The target is a BLUF domain-containing protein from Oleiphilus sp. HI0080.

Target sequence: MALKGILYASRSLQPFSSLDLETLSQQASKNNLVLDISGYLYFEKGTFLQYIEGPADALECLFNKITLDERHKIYRHISDTKLTERRFPDWSMQWLTNAYLAEIRLENILIDQLDIMQKLGGAGPDFSETAFRLVNSLAR

Starting minibinder sequence: MNKEIFESILSKANAIAYAAIDGKGVTVEDVEKEAKEFEKNFNEFEKMQEGKDEKLERVLKDIKDLYLAMLDELIKYIKKKQ

The predicted pose of the binder on its target:
């Protein structure tokens, strides 16, 4: 079964409380489990960073639905079509486990870089490949 | 880790990107100069972190590569607008 991963950032078009985010995460985890999709969700200051992975056809179908969701506006995504094993086999809002890595705030770095790429009109393969190596670091 | 030094290196690279996007007269030469300074300063920061944690070292190298790739895309963007 071919695996695919998608990393994307989106701007929230409505407020999300801590309770709203917890509910969203629980619903996403439950729904994605049924679809054999896993991933990672991060939210700060009205911006989502999300990584989803799973069977390519199901993932593409889910991502199309996500892009149509009026609660947010996706402004940049990149895809990993060379994925051979899952980065997040269990769904979670996983925090870095290492004190040095926690100080880096890697999600904020990725959000900033995706925003810049959107405004430049696209991401080249070197950028995308490196971004997915950093997603590996979030997972492991 | 000296967080302020790290954040300053990244912030400066981000600032030149946003300035170019905002049409503030950033030239290819400006970005090339920033890329050289970024790489120099980041390499010095990496040396300060040597031996502390293998995962940190890998992540820092990947962040460096990500920013250098971004600056390369920025150069292409500027050339396309000339």
């Amino acid at each position: 079964m071919a695996l695919k991963g998608i990393l994307y950032a989106s701007r929230s078009l409505q407020p999300f409380s801590s309770l709203d985010l917890e509910t969203l995460s629980q619903q996403a985890s439950k729904n994605n489990l049924v679809l054999d999709i896993s991933g990672y969700l991060y939210f700060e200051k009205g911006t989502f960073l999300q990584y989803i992975e799973g069977p390519a056809d199901a993932l593409e179908c889910l991502f199309n639905k996500i892009t149509l969701d009026e609660r947010h506006k996706i402004y940049r995504h990149i895809s990993d079509t060379k994925l051979t094993e899952r980065r997040f086999p269990d769904w979670s809002m996983q925090w870095l486990t290492n004190a040095y890595l926690a100080e880096i705030r890697l999600e904020n770095i990725l959000i900033d870089q995706l925003d810049i790429m959107q405004k430049l009109g696209g991401a080249g393969p070197d950028f995308s490949e490196t971004a997915f190596r950093l997603v590996n670091s979030l997972a492991r | 880790m000296n967080k302020e030094i790290f954040e300053s290196i990244l912030s400066k690279a981000n600032a030149i990107a946003y300035a170019a996007i905002d049409g503030k007269g950033v030239t290819v030469e400006d970005v090339e100069k920033e890329a050289k300074e970024f790489e120099k300063n980041f390499n010095e920061f990496e040396k300060m972190q040597e031996g502390k944690d293998e995962k940190l070292e890998r992540v820092l190298k990947d962040i460096k590569d990500l920013y250098l790739a971004m600056l390369d895309e920025l150069i292409k963007y500027i050339k396309k607008k000339q």

All structures and changes in binding described here are computed by a model, not measured.

## Round 1: positions 63 and 66

Ile63His and Leu66Tyr, both in the binder's third helix, make a design that the model finds far less likely to bind. Ile63 lies against the target's Leu106 and Leu134, and Leu66 sits among its Gln113, Phe127, Thr130, Ala131 and Leu134. The replacements keep these neighbours and add the target's Ile109 and Leu110, so extra contacts need not mean a better fit. Burying polar rings in this largely hydrophobic patch is probably costly, though neither swap is tested alone. The starting design remains the reference, the best so far.

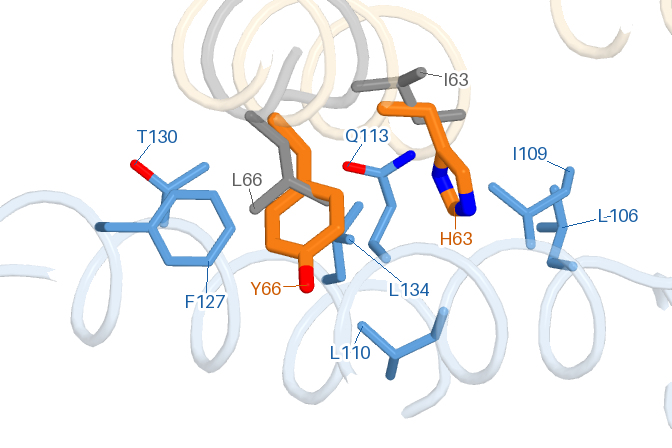
Ile63His and Leu66Tyr, with old side chains in gray, new ones in orange and target residues, including Leu106, Phe127 and Leu134, in blue. Only one of the repeated predictions is pictured each time, with dashes for its possible hydrogen bonds; only those that persist from model to model count as bonds in the text.

## Round 2: position 59

With Val59Ala, in the third helix, the design is more likely to bind, by the model. Valine rests against the target's Leu101, whereas alanine only grazes Leu101, Leu134 and Ser137. Meanwhile the binder's Ile63 gains contact with the target's Ile109. A smaller side chain may let the helix settle more comfortably against the target. This design becomes the reference.

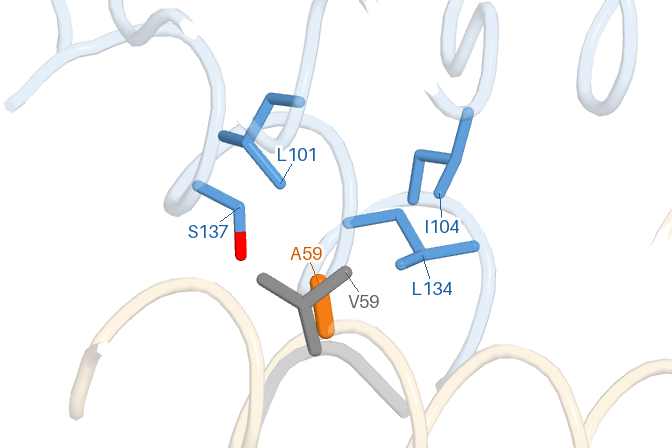
Val59Ala beside the target's Leu101, Ile104, Leu134 and Ser137.

## Round 3: positions 62 and 74

Pairing Asp62Gly with Leu74Trp in the third helix leaves the modelled chance of binding about the same. Glycine gives up a salt bridge to the target's Arg133, and the binder's Asp65 loses its own. Tryptophan keeps leucine's contact with the target's Leu120 and extends to Ile116 and Pro125. A loss and a gain may cancel, or neither may matter much. Neither swap is kept.

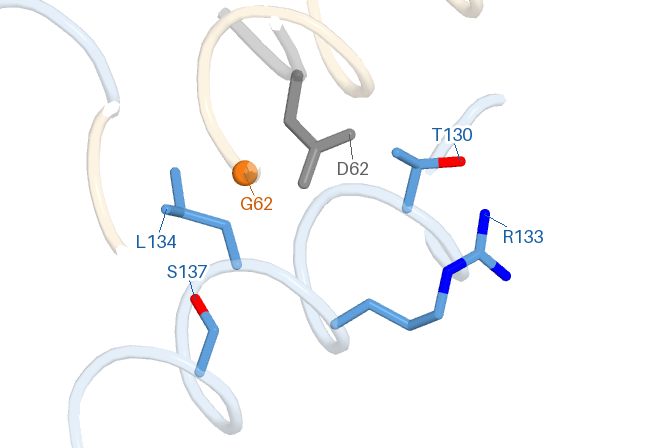
Asp62Gly with the target's Thr130, Arg133, Leu134 and Ser137.

## Round 4: position 70

The model rates Met70Ser, in the third helix, about as likely to bind as the reference. Methionine lies across the target's Gln113, Ile116 and Met117. Serine instead hydrogen-bonds to Gln113 and touches the target's Phe127, which may make up for the lost hydrophobic contact. The reference stands.

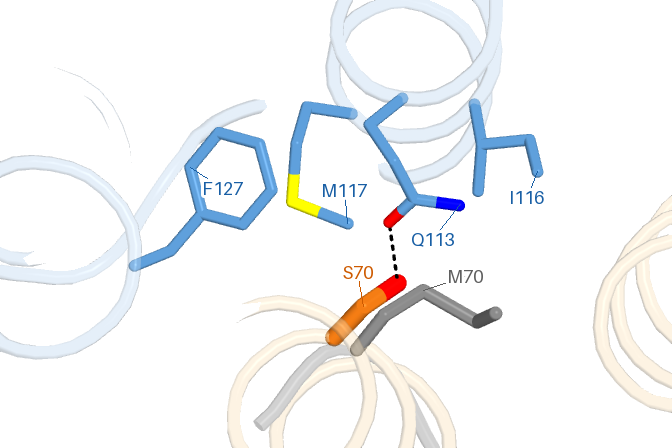
Met70Ser among the target's Gln113, Ile116, Met117 and Phe127.

## Round 5: positions 1 and 21

Met1Phe at the binder's N-terminus and Ile21Ser in its first helix together make binding less likely in the model. Phenylalanine keeps methionine's contacts with the target's Glu103 and Ile104 and adds Tyr100. Serine hardly reaches the target's Lys119 and Leu120, which isoleucine covers. Losing that nonpolar cover is a plausible cause, but the pairing leaves this uncertain. Both swaps are dropped.

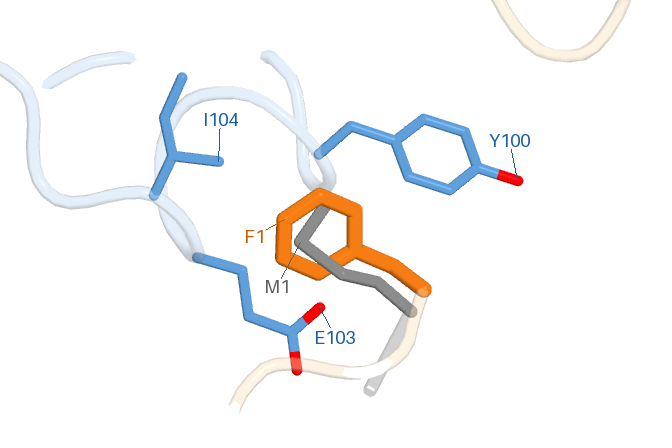
Met1Phe near the target's Tyr100, Glu103 and Ile104.

## Round 6: position 1

Met1Leu makes no clear difference to predicted binding. Leucine stays against the target's Glu103 but lets go of Ile104, suggesting that this particular contact from the end of the chain is worth little. The reference keeps methionine.

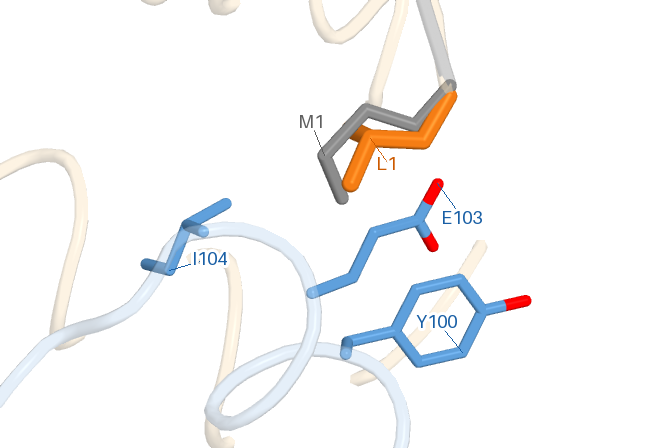
Met1Leu near the target's Tyr100, Glu103 and Ile104.

## Round 7: position 55

Lys55Glu reverses a charge early in the third helix, and by the model binding is about as likely as before. Both side chains lie against the target's Arg140. Glutamate might seem the natural partner for arginine, but no salt bridge appears, and charges exposed to water often attract only weakly. The swap is not carried forward.

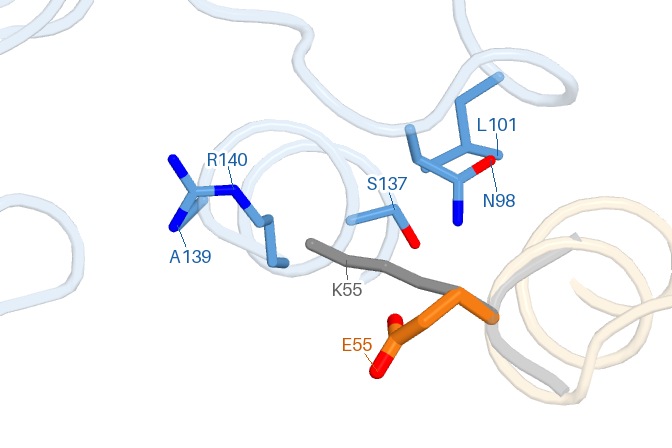
Lys55Glu with the target's Leu101, Ser137 and Arg140.

## Round 8: positions 53 and 63

A design with Asp53Gln, in the loop before the third helix, and Ile63Phe is predicted to be less likely to bind. Glutamine touches the target's Tyr100 as aspartate does. Phenylalanine keeps the target's Leu106, Ile109 and Leu134 as neighbours and reaches Ile104, which in turn loses contact with the binder's Met1 and Leu56.

The ring may be crowding out other side chains. That would fit round 1, which also puts a ring at position 63, although neither round isolates it. The reference is unchanged.

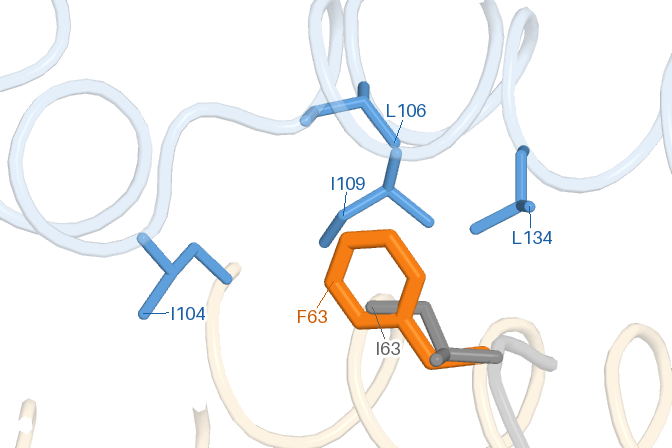
Ile63Phe among the target's Ile104, Leu106, Ile109 and Leu134.

## Round 9: positions 73 and 77

Late in the third helix, Glu73Arg and Tyr77Phe leave the computed likelihood of binding roughly level. Arginine keeps glutamate's contact with the target's Met117, adds Leu120 and hydrogen-bonds to the backbone of Gly122. Phenylalanine meets Leu120 as tyrosine does. Elsewhere the binder's Asn14 and Tyr67 lose their hydrogen bonds to the target's Gln113, perhaps offsetting the gains. Both swaps are set aside.

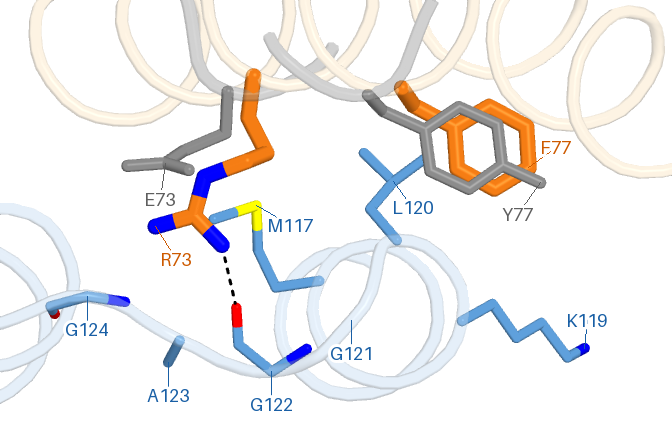
Glu73Arg and Tyr77Phe beside the target's Met117, Leu120 and Gly122.

## Round 10: position 65

After Asp65Ser, in the third helix, the model sees binding as about equally likely. Aspartate's salt bridge to the target's Arg133 disappears, and serine merely brushes the target's Thr130. The bridge seems dispensable, possibly because water can satisfy these charges nearly as well. Aspartate stays in the reference.

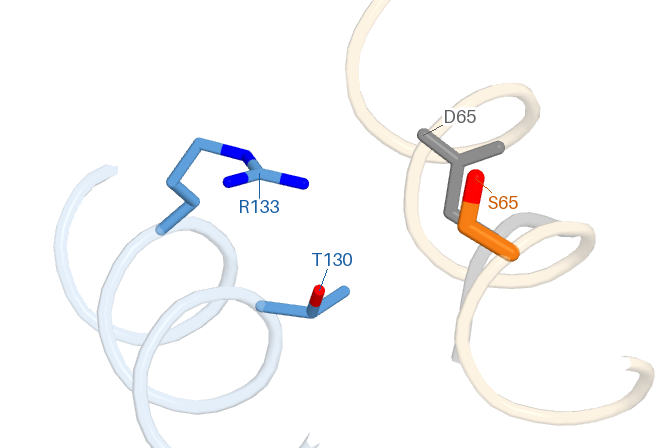
Asp65Ser facing the target's Thr130 and Arg133.

## Round 11: positions 67 and 73

Tyr67His and Glu73Trp, both in the third helix, give a design with much the same predicted chance of binding. Histidine preserves tyrosine's hydrogen bond to the target's Gln113. Tryptophan spreads beyond the target's Met117 to Leu120, Gly122 and Gly124, hydrogen-bonding to the Gly122 backbone, while the binder's Met70 loses touch with Gln113. As in round 9, a longer reach from position 73 brings no evident net benefit, and the pair is not kept.

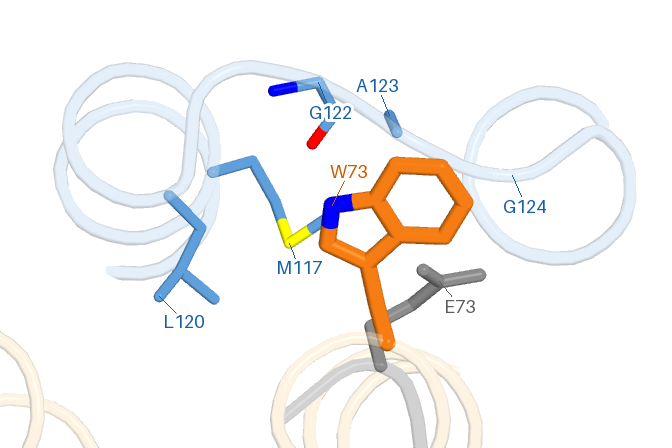
Glu73Trp with the target's Met117, Leu120, Gly122 and Gly124.

## Round 12: position 56

By the model, Leu56Trp near the start of the third helix is about as likely to bind as the reference. Tryptophan retains leucine's contacts with the target's Tyr100 and Ile104 and adds Leu101. The binder's Lys3 gains a hydrogen bond to the backbone of the target's Glu103, but the binder's Ile63 parts from the target's Ile109. This site appears to accept bulk without rewarding it, so leucine remains.

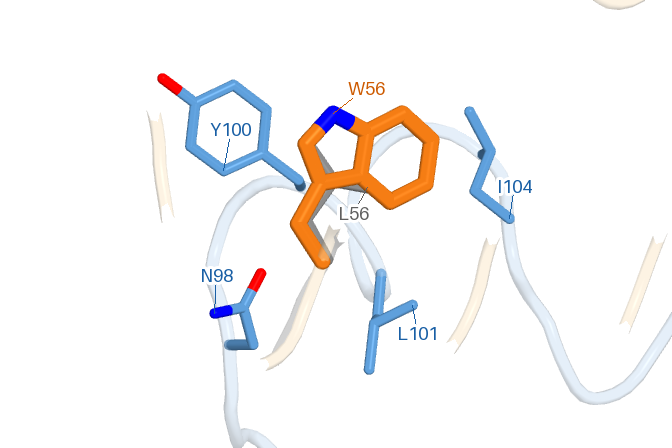
Leu56Trp beside the target's Tyr100, Leu101 and Ile104.

## Round 13: positions 17 and 18

Ala17Phe and Tyr18Asn, neighbours in the first helix, have little net effect on how likely the model finds binding. Alanine touches the target's Ile116, and phenylalanine also reaches Lys119 and Leu120. Asparagine loses tyrosine's hydrogen bond to the target's Asp115 and its contact with Ile116, and the binder's Asn14 disengages from the target's Gln113 and Ile116. Moving the aromatic ring along by one position may simply trade contacts. The reference holds.

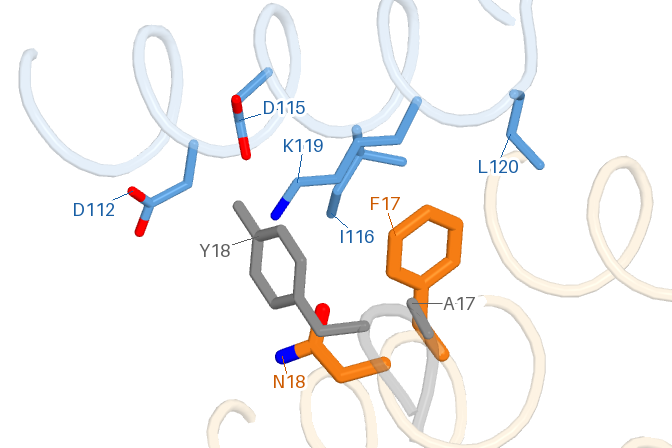
Ala17Phe and Tyr18Asn opposite the target's Asp115, Ile116, Lys119 and Leu120.

## Round 14: position 73

Glu73Gly removes a side chain altogether, and the modelled likelihood of binding hardly moves. Glycine only skims the target's Leu120, and binder positions 70 and 73 both lose contact with the target's Met117. Together with the arginine and tryptophan variants, this suggests that little depends on the side chain at 73. The swap is not adopted.

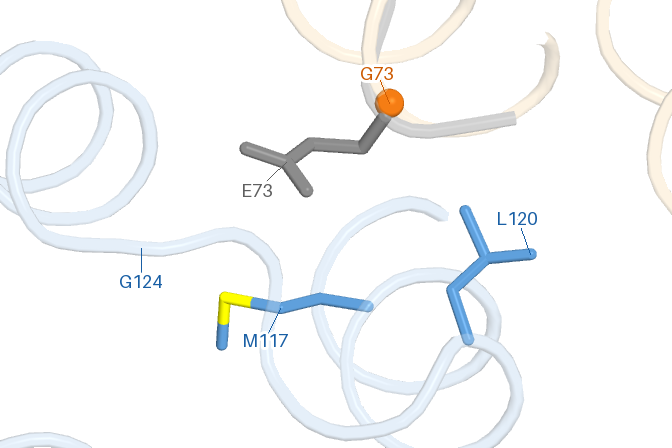
Glu73Gly near the target's Met117, Leu120 and Gly124.

## Round 15: positions 1 and 70

Combining Met1Ile with Met70Glu makes the design more likely to bind, according to the model. Isoleucine stays against the target's Glu103 and exchanges Ile104 for Tyr100. Glutamate keeps methionine's contacts with the target's Ile116 and Met117 while forming a hydrogen bond to Gln113. The binder's Asn14 shifts its hydrogen bond from Gln113 to the target's Asp112, and the binder's Asp65 loses its salt bridge.

Glutamate may suit the site because its carbon stem lies on nonpolar surface while its tip accepts a hydrogen bond. Serine in round 4 also bonds to Gln113, but gives up Ile116 and Met117. Still, neither swap is tested alone, so the credit belongs to the pair. Both enter the new reference.

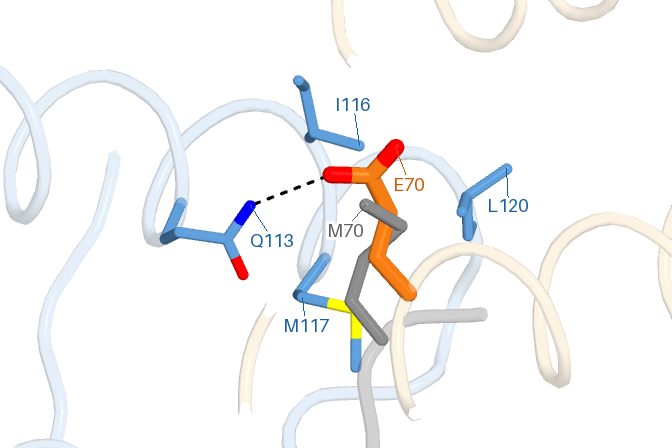
Met70Glu among the target's Gln113, Ile116, Met117 and Leu120.

## Round 16: position 66

Binding becomes less likely, by the model, with Leu66Phe. The ring keeps leucine's contacts with the target's Gln113, Phe127 and Thr130 but loses Leu134. Nearby hydrogen bonds rearrange too: the binder's Glu70 releases Gln113, its Asn14 returns there from the target's Asp112, and its Tyr67 also bonds to Gln113. Since phenylalanine is hydrophobic like leucine, shape or size is the likelier problem, which would also fit the tyrosine in round 1. The reference keeps leucine.

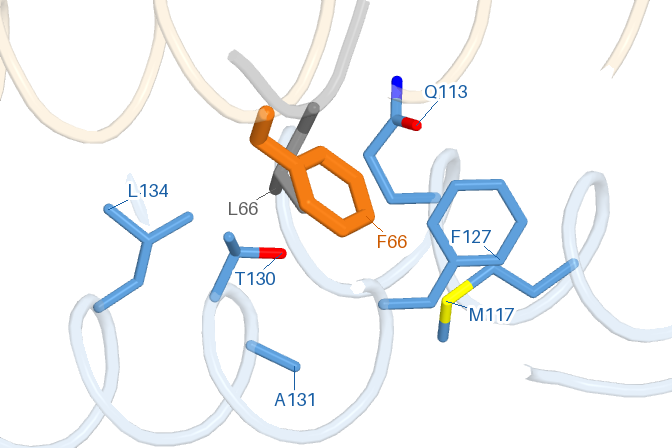
Leu66Phe among the target's Gln113, Phe127, Thr130 and Leu134.

## Round 17: position 55

Lys55Tyr leaves the design about as likely to bind in the model. Tyrosine still lies against the target's Arg140 but lacks lysine's hydrogen bond to its backbone, and the binder's Arg58 comes close to the like charge of Arg140. Both changes look unfavorable, so the contacts do not readily explain the even result. The swap is left out.

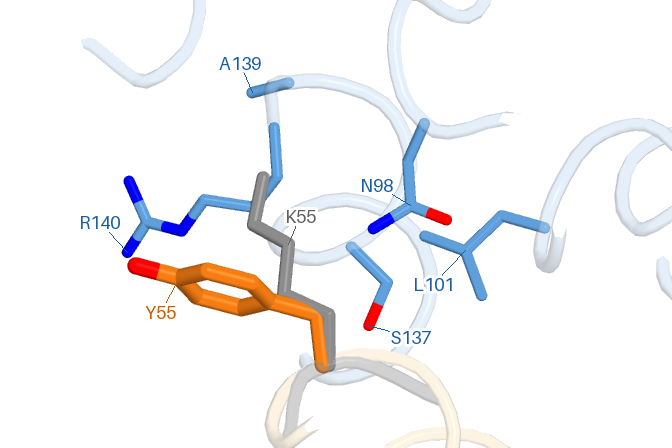
Lys55Tyr with the target's Leu101, Ser137 and Arg140.

## The resulting design

The best design overall is the reference from round 15. It carries Met1Ile, Val59Ala and Met70Glu, and the model finds it more likely to bind than the starting design, with a confidently predicted interface.

Final sequence: INKEIFESILSKANAIAYAAIDGKGVTVEDVEKEAKEFEKNFNEFEKMQEGKDEKLERALKDIKDLYLAELDELIKYIKKKQ

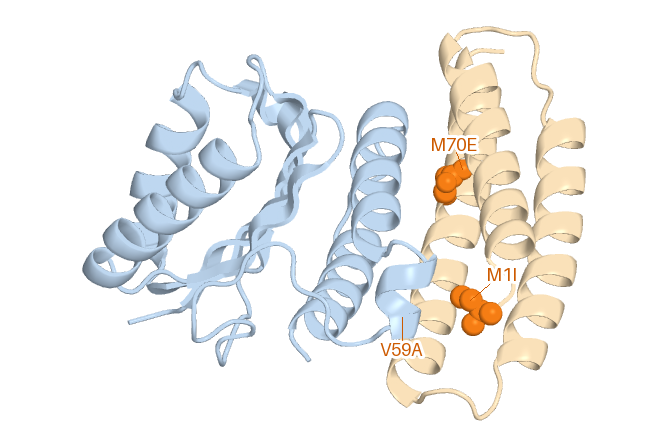
The final complex, with the target in pale blue, the binder in pale orange and the side chains of Met1Ile, Val59Ala and Met70Glu as orange spheres.

## What this target wants from a binder

The predictions favor branched aliphatic side chains at the centre of the third helix, with Ile63 against the target's Leu106, Ile109 and Leu134, and Leu66 against its Phe127 and Leu134. Rings are best avoided at both positions: every design with one there is predicted to be less likely to bind, though only Leu66Phe is tested alone. Nearby, at binder position 59, the model prefers small alanine to valine.

The first helix extends the nonpolar surface, with Phe6 and Leu10 against the target's Ile109 and Ile21 against its Lys119 and Leu120. Keeping position 21 hydrophobic looks prudent, on the evidence of one paired swap. Around the target's Asp112, Gln113 and Asp115, the favored design supplies hydrogen bonds from Asn14, Glu70 and Tyr18, respectively. Glu70 offers both a polar tip and enough length to cover the target's Ile116 and Met117, although its predicted benefit is seen only alongside Ile1.

Binder positions 55, 56, 65 and 73 tolerate the swaps tried without a predicted gain. The model favors a close fit in the hydrophobic centre, with hydrogen bonds beside it, and gives little reward for added bulk or altered charge at the edges.